The target is an HPt domain-containing protein from Vibrio.

Target sequence: MADLQYFQPARVADMVGEENVGEMLSGYLTSLGESLSQLQLYWQEGDVQHVRMTSHRMKSSARFIGADELAEVLQKIETDSLNEANNICAQTTQLSVVEQWCHELTREINHYLDSAS

Starting minibinder: MLTKKERIKQILIEVFSKKGVDDTDDIEELAEITEEVVDNSDSDDYDTLYKLVSYQIAKVFLVG

Predicted structure:
Amino acid sequence: MADLQYFQPARVADMVGEENVGEMLSGYLTSLGESLSQLQLYWQEGDVQHVRMTSHRMKSSARFIGADELAEVLQKIETDSLNEANNICAQTTQLSVVEQWCHELTREINHYLDSAS
Amino acid sequence: MLTKKERIKQILIEVFSKKGVDDTDDIEELAEITEEVVDNSDSDDYDTLYKLVSYQIAKVFLVG
Repeated sequence: MADLQYFQPARVADMVGEENVGEMLSGYLTSLGESLSQLQLYWQEGDVQHVRMTSHRMKSSARFIGADELAEVLQKIETDSLNEANNICAQTTQLSVVEQWCHELTREINHYLDSAS
Repeated sequence: MLTKKERIKQILIEVFSKKGVDDTDDIEELAEITEEVVDNSDSDDYDTLYKLVSYQIAKVFLVG
């Protein structure tokens, strides 16, 4: 059963109030999808600097909603991207992990929003 | 006495620490942006300012 906690709606409620959680999570889903698309494009282009910047932004957002597993994956990408010798865009393994977490997170947030409405 | 911007910065540091966010290099700029949005606050009350700052920061990081 769901031993994994993909995100923590209480972290969002603490910042914006219970009545505003749904609106903020809905906005986050849109932003997450856009950020993932940007990350995929920069990765395909080998643009390590924008991969780092996008990963950092996505990490901060994930922390605010308590998506700590996604945040850890993004932290490693951000850290690895600081050293050009790593050539992180030469492999898609880390990107695939981010994609999987984003898909699972999106599914779980949508379930939450459906239950809360 | 602390200025409104300085109080906003203290709130941002507290919020980031509670959430595990390491965007500390951006706090000065974030405080400036947040102050403009909350400048028309009716109250210098800490609890009221905290709620306004928290809401604004959530909006910036989650929706923007």

Every structure and binding outcome here is a computer prediction, not a measurement.

The first mutant, V21T, changes a binder loop valine that rests against target R63 and F64. Introduced into this binder, the swap is a large setback for predicted binding, so the starting design remains the parent sequence. The threonine only grazes target S60 and R63. Binder G20 gains a backbone hydrogen bond to R63, but binder K19 loses its bond to the backbone of target R11. Threonine is about the size of valine, so its hydroxyl probably suits this greasy contact poorly.

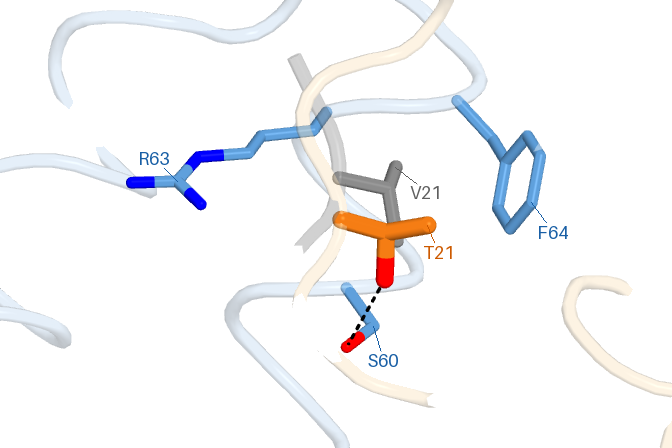
V21T, with the old side chain in gray, the new one in orange, and target S60, R63 and F64 in blue. Dashes in these pictures mark polar contacts in a single prediction; only those that persist from model to model count as bonds in the text.

S54P replaces a serine in the binder's third helix that touches target M15. The modeled complex suggests that this greatly loosens binding relative to the parent sequence. No reliable bound arrangement emerges, plausibly because proline, lacking an amide hydrogen, disturbs the helix.

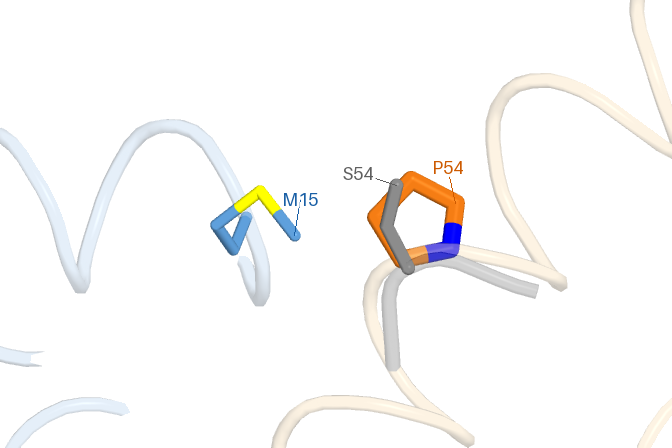
S54P beside target M15.

Further along that helix, I57E alters an isoleucine lying against target F64. Given this swap, the model would expect much weaker binding. The binder cannot be placed with confidence, and the likely cost is burying a carboxylate beside an aromatic ring.

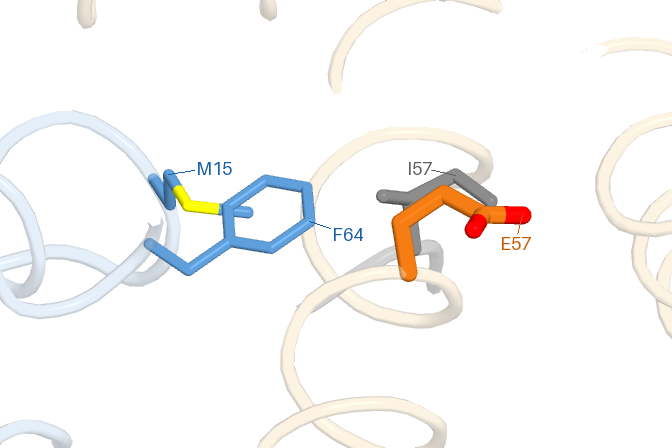
I57E with target M15 and F64.

G64S adds a side chain to the binder's terminal glycine, which has no stable partner. The swap is predicted to be roughly neutral and is not kept. The serine brushes target S31 and R57, and binder V63 now meets target G27, contacts apparently too marginal to matter.

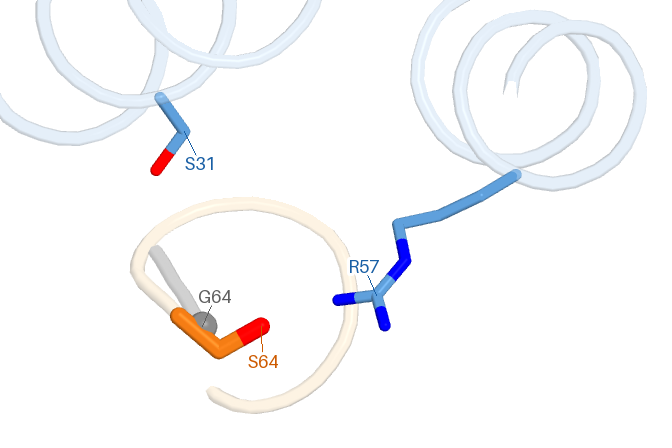
G64S near target S31 and R57.

A58H enlarges a third-helix alanine that sits on target M15. In the model, binding is far looser than with the parent sequence. There is no trustworthy pose to inspect, but I suspect the imidazole has too little room.

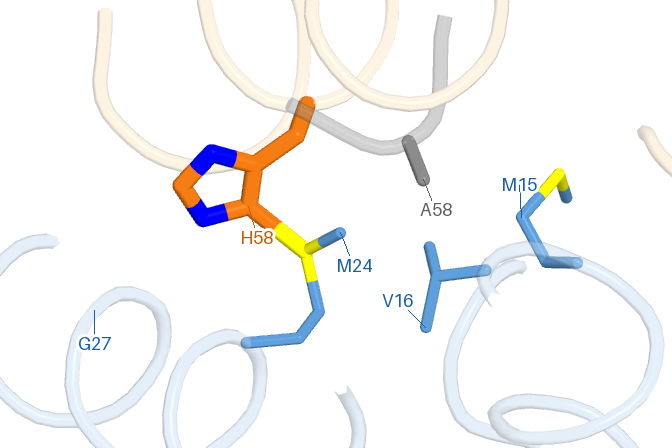
A58H among target M15, V16, M24 and G27.

V21Q/A58Y changes both the valine on target R63 and F64 and the alanine on target M15. With this pair, expected binding falls sharply. The docking is uncertain and neither swap can be blamed alone, though polarity at binder position 21 and bulk at 58 would both echo earlier mutants.

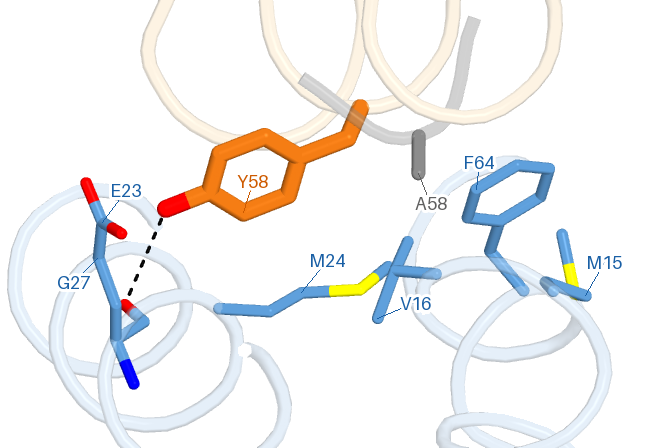
A58Y with target M15, V16, E23, M24, G27 and F64.

K51Q/L62F replaces a binder lysine that skims target M15 and a leucine that nestles against target Y28, S61 and I65, its backbone hydrogen-bonded to target S31. Together the swaps are a major setback for predicted binding. No convincing complex forms. A rigid phenyl ring may not fit the leucine's niche, although the lysine swap could also contribute.

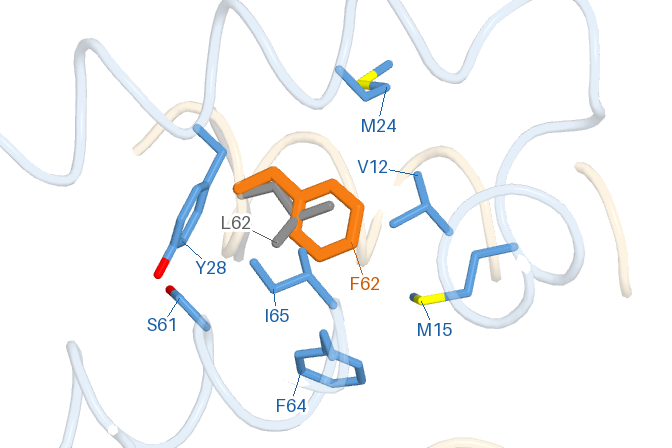
L62F amid target residues including M24, Y28, S61 and I65.

D22E lengthens a binder loop aspartate that makes a salt bridge with target K59. The modeled complex points to weaker binding. The glutamate finds no lasting partner despite its identical charge, so the bridge seems to depend on aspartate's shorter reach.

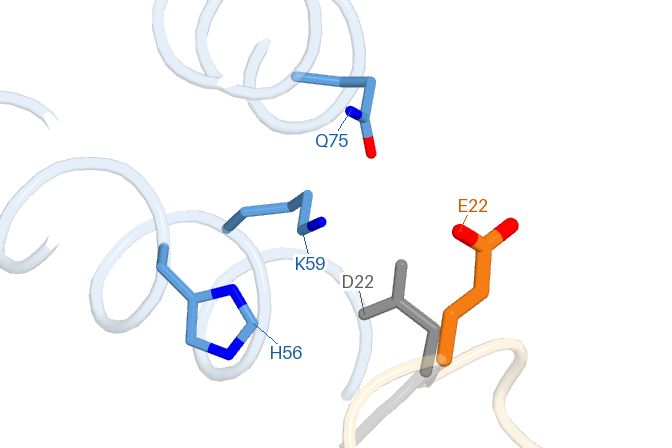
D22E with target H56, K59 and Q75.

F61Y adds a hydroxyl to a third-helix phenylalanine whose ring lies on target S60 and F64 and whose backbone hydrogen-bonds to target S61. Here the model expects improved binding, and this mutant becomes the parent sequence. Tyrosine makes the same contacts, so they do not explain the gain.

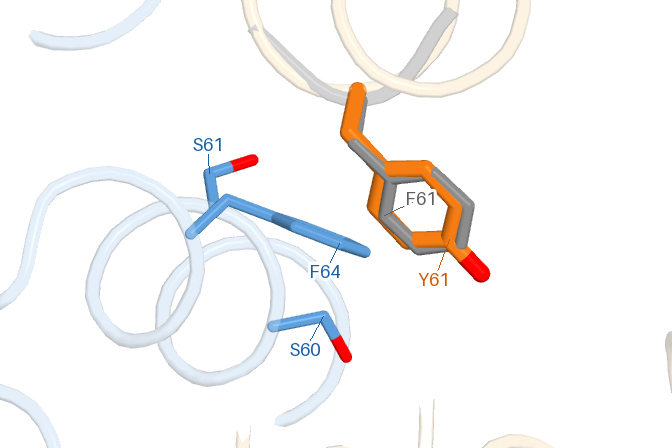
F61Y against target S60, S61 and F64.

On that background, V21P replaces the loop valine touching target R63 and F64. The swap is predicted to damage binding severely. The binder has no well-defined placement. Proline is nonpolar, so greasiness alone seems insufficient here, and valine's shape and backbone geometry probably count too.

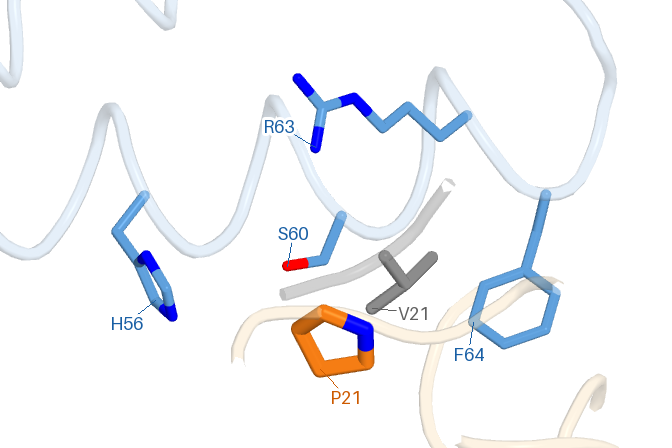
V21P with target H56, S60, R63 and F64.

D23N neutralizes a loop aspartate that hydrogen-bonds to target H56 and S60 and also leans on the histidine. The modeled complex suggests much looser binding. Asparagine keeps only the hydrogen bond to H56, although binder K19 picks up a salt bridge with target D14. The carboxylate, accepting through both oxygens, is probably better at holding H56 and S60 together.

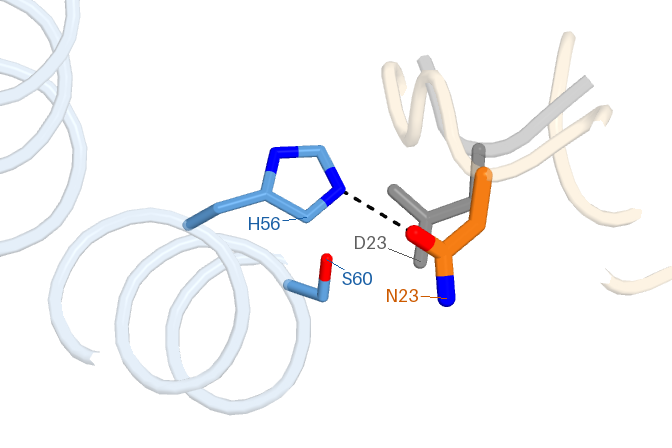
D23N beside target H56 and S60.

V15L, in the binder's first helix, extends a valine that scarcely reaches target M15 and F64. Given this swap, expected binding improves, and it joins F61Y in the parent sequence. Leucine settles onto both target residues, while binder K59 gains contact with target M24. The extra carbon plausibly fills a hydrophobic gap.

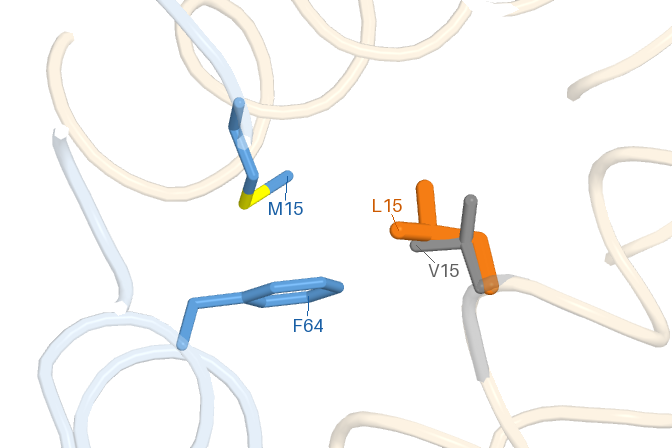
V15L with target M15 and F64.

I57A trims the binder isoleucine, which now contacts target M15 as well as F64. This is a large setback for computed binding. Alanine retains only a glancing touch on M15, presumably leaving a cavity over F64.

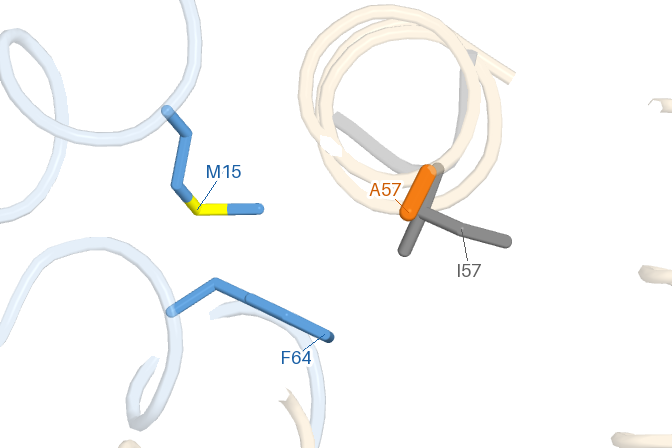
I57A with target M15 and F64.

V63L alters the end of the third helix, where the valine's backbone hydrogen-bonds to target S31. The model suggests essentially unchanged binding, and the parent sequence stands. Leucine keeps that bond and reaches target M24 and G27, but binder K59 loses M24, so one contact may simply be traded for another.

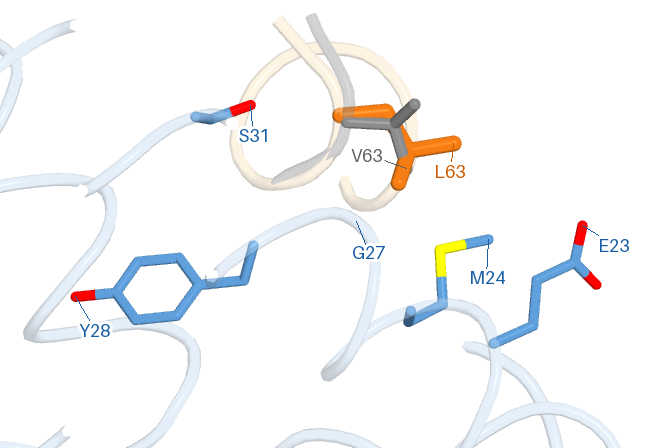
V63L among target E23, M24, G27, Y28 and S31.

I57T puts threonine in place of the isoleucine on target M15 and F64. With it, the model would expect diminished binding, though less drastically than with alanine or glutamate. Threonine still touches both partners. Its branched shape probably preserves some packing, but all three swaps suggest a preference for hydrophobic bulk.

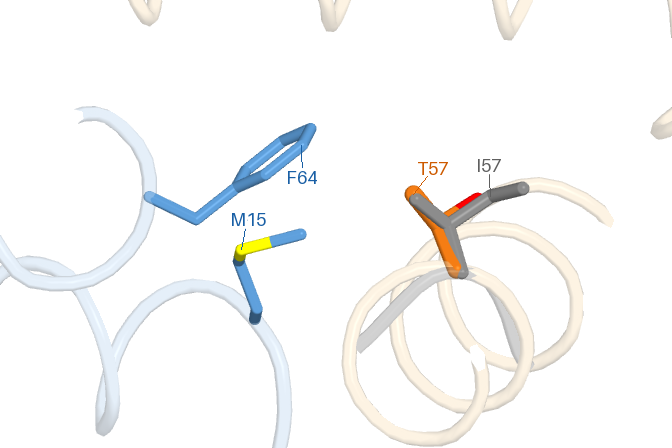
I57T with target M15 and F64.

K19N/K59Y replaces two binder lysines. K19, in the first helix, hydrogen-bonds to the backbone of target R11, forms a salt bridge with target D14 and lies across target M15 and F64, while K59, in the third, touches target M24. Introduced together, the swaps improve predicted binding, and both are kept. N19 retains only the F64 contact, and Y59 stays on M24. Elsewhere, binder S54 gains a hydrogen bond to the backbone of target M15, binder L15 leaves that methionine, and binder V63 exchanges its bond to target S31 for contact with M24. An aromatic ring may suit M24, or the binder may seat itself better overall, but neither swap can be credited alone.

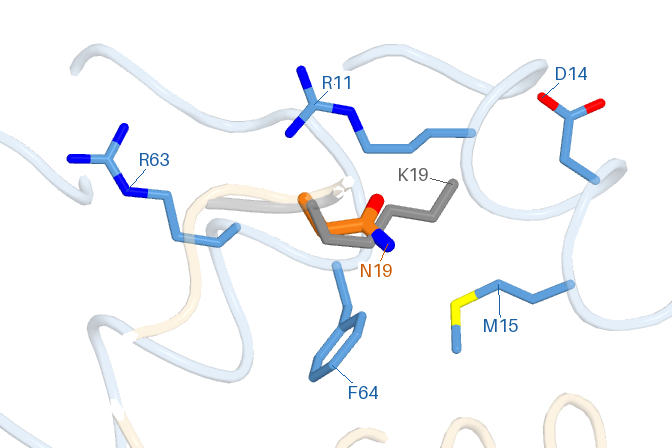
K19N with target R11, D14, M15, R63 and F64.

The best design overall, predicted to bind far better than the start, is V15L/K19N/K59Y/F61Y: MLTKKERIKQILIELFSKNGVDDTDDIEELAEITEEVVDNSDSDDYDTLYKLVSYQIAYVYLVG

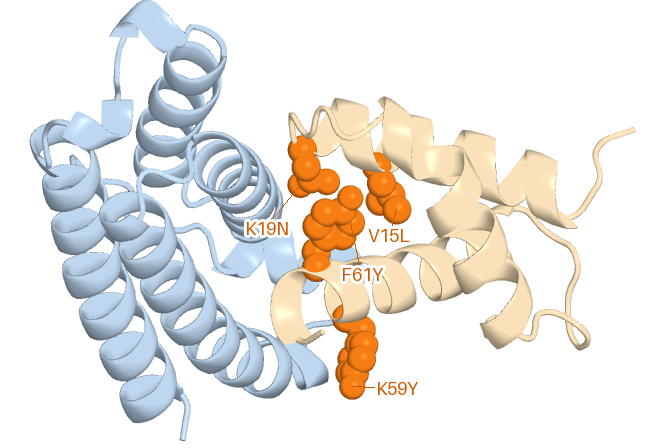
The final complex, with the target in pale blue, the binder in pale orange and side chains that differ from the start as orange spheres.

The predictions favor a binder that closely covers the target's hydrophobic F64, M15 and M24. Binder F16, V21, I57 and Y61 gather around F64, with valine preferred at 21, isoleucine at 57 and tyrosine over phenylalanine at 61. Leucine is favored over valine at binder position 15. The binder's small S54 and A58 sit against target M15, its Y55 and Y59 cover target M24, and its L62 fits against target Y28, S61 and I65. In the binder loop, aspartate is preferred at both 22 and 23, the former pairing with target K59 and the latter with target H56 and S60. The salt bridge to target D14 appears dispensable, at least alongside K59Y, and the swaps tried at binder positions 63 and 64 make little difference. The predictions argue against proline at binder positions 21 or 54, polar side chains at 21 or 57, alanine at 57, bulky rings at 58 and, less certainly, phenylalanine at 62.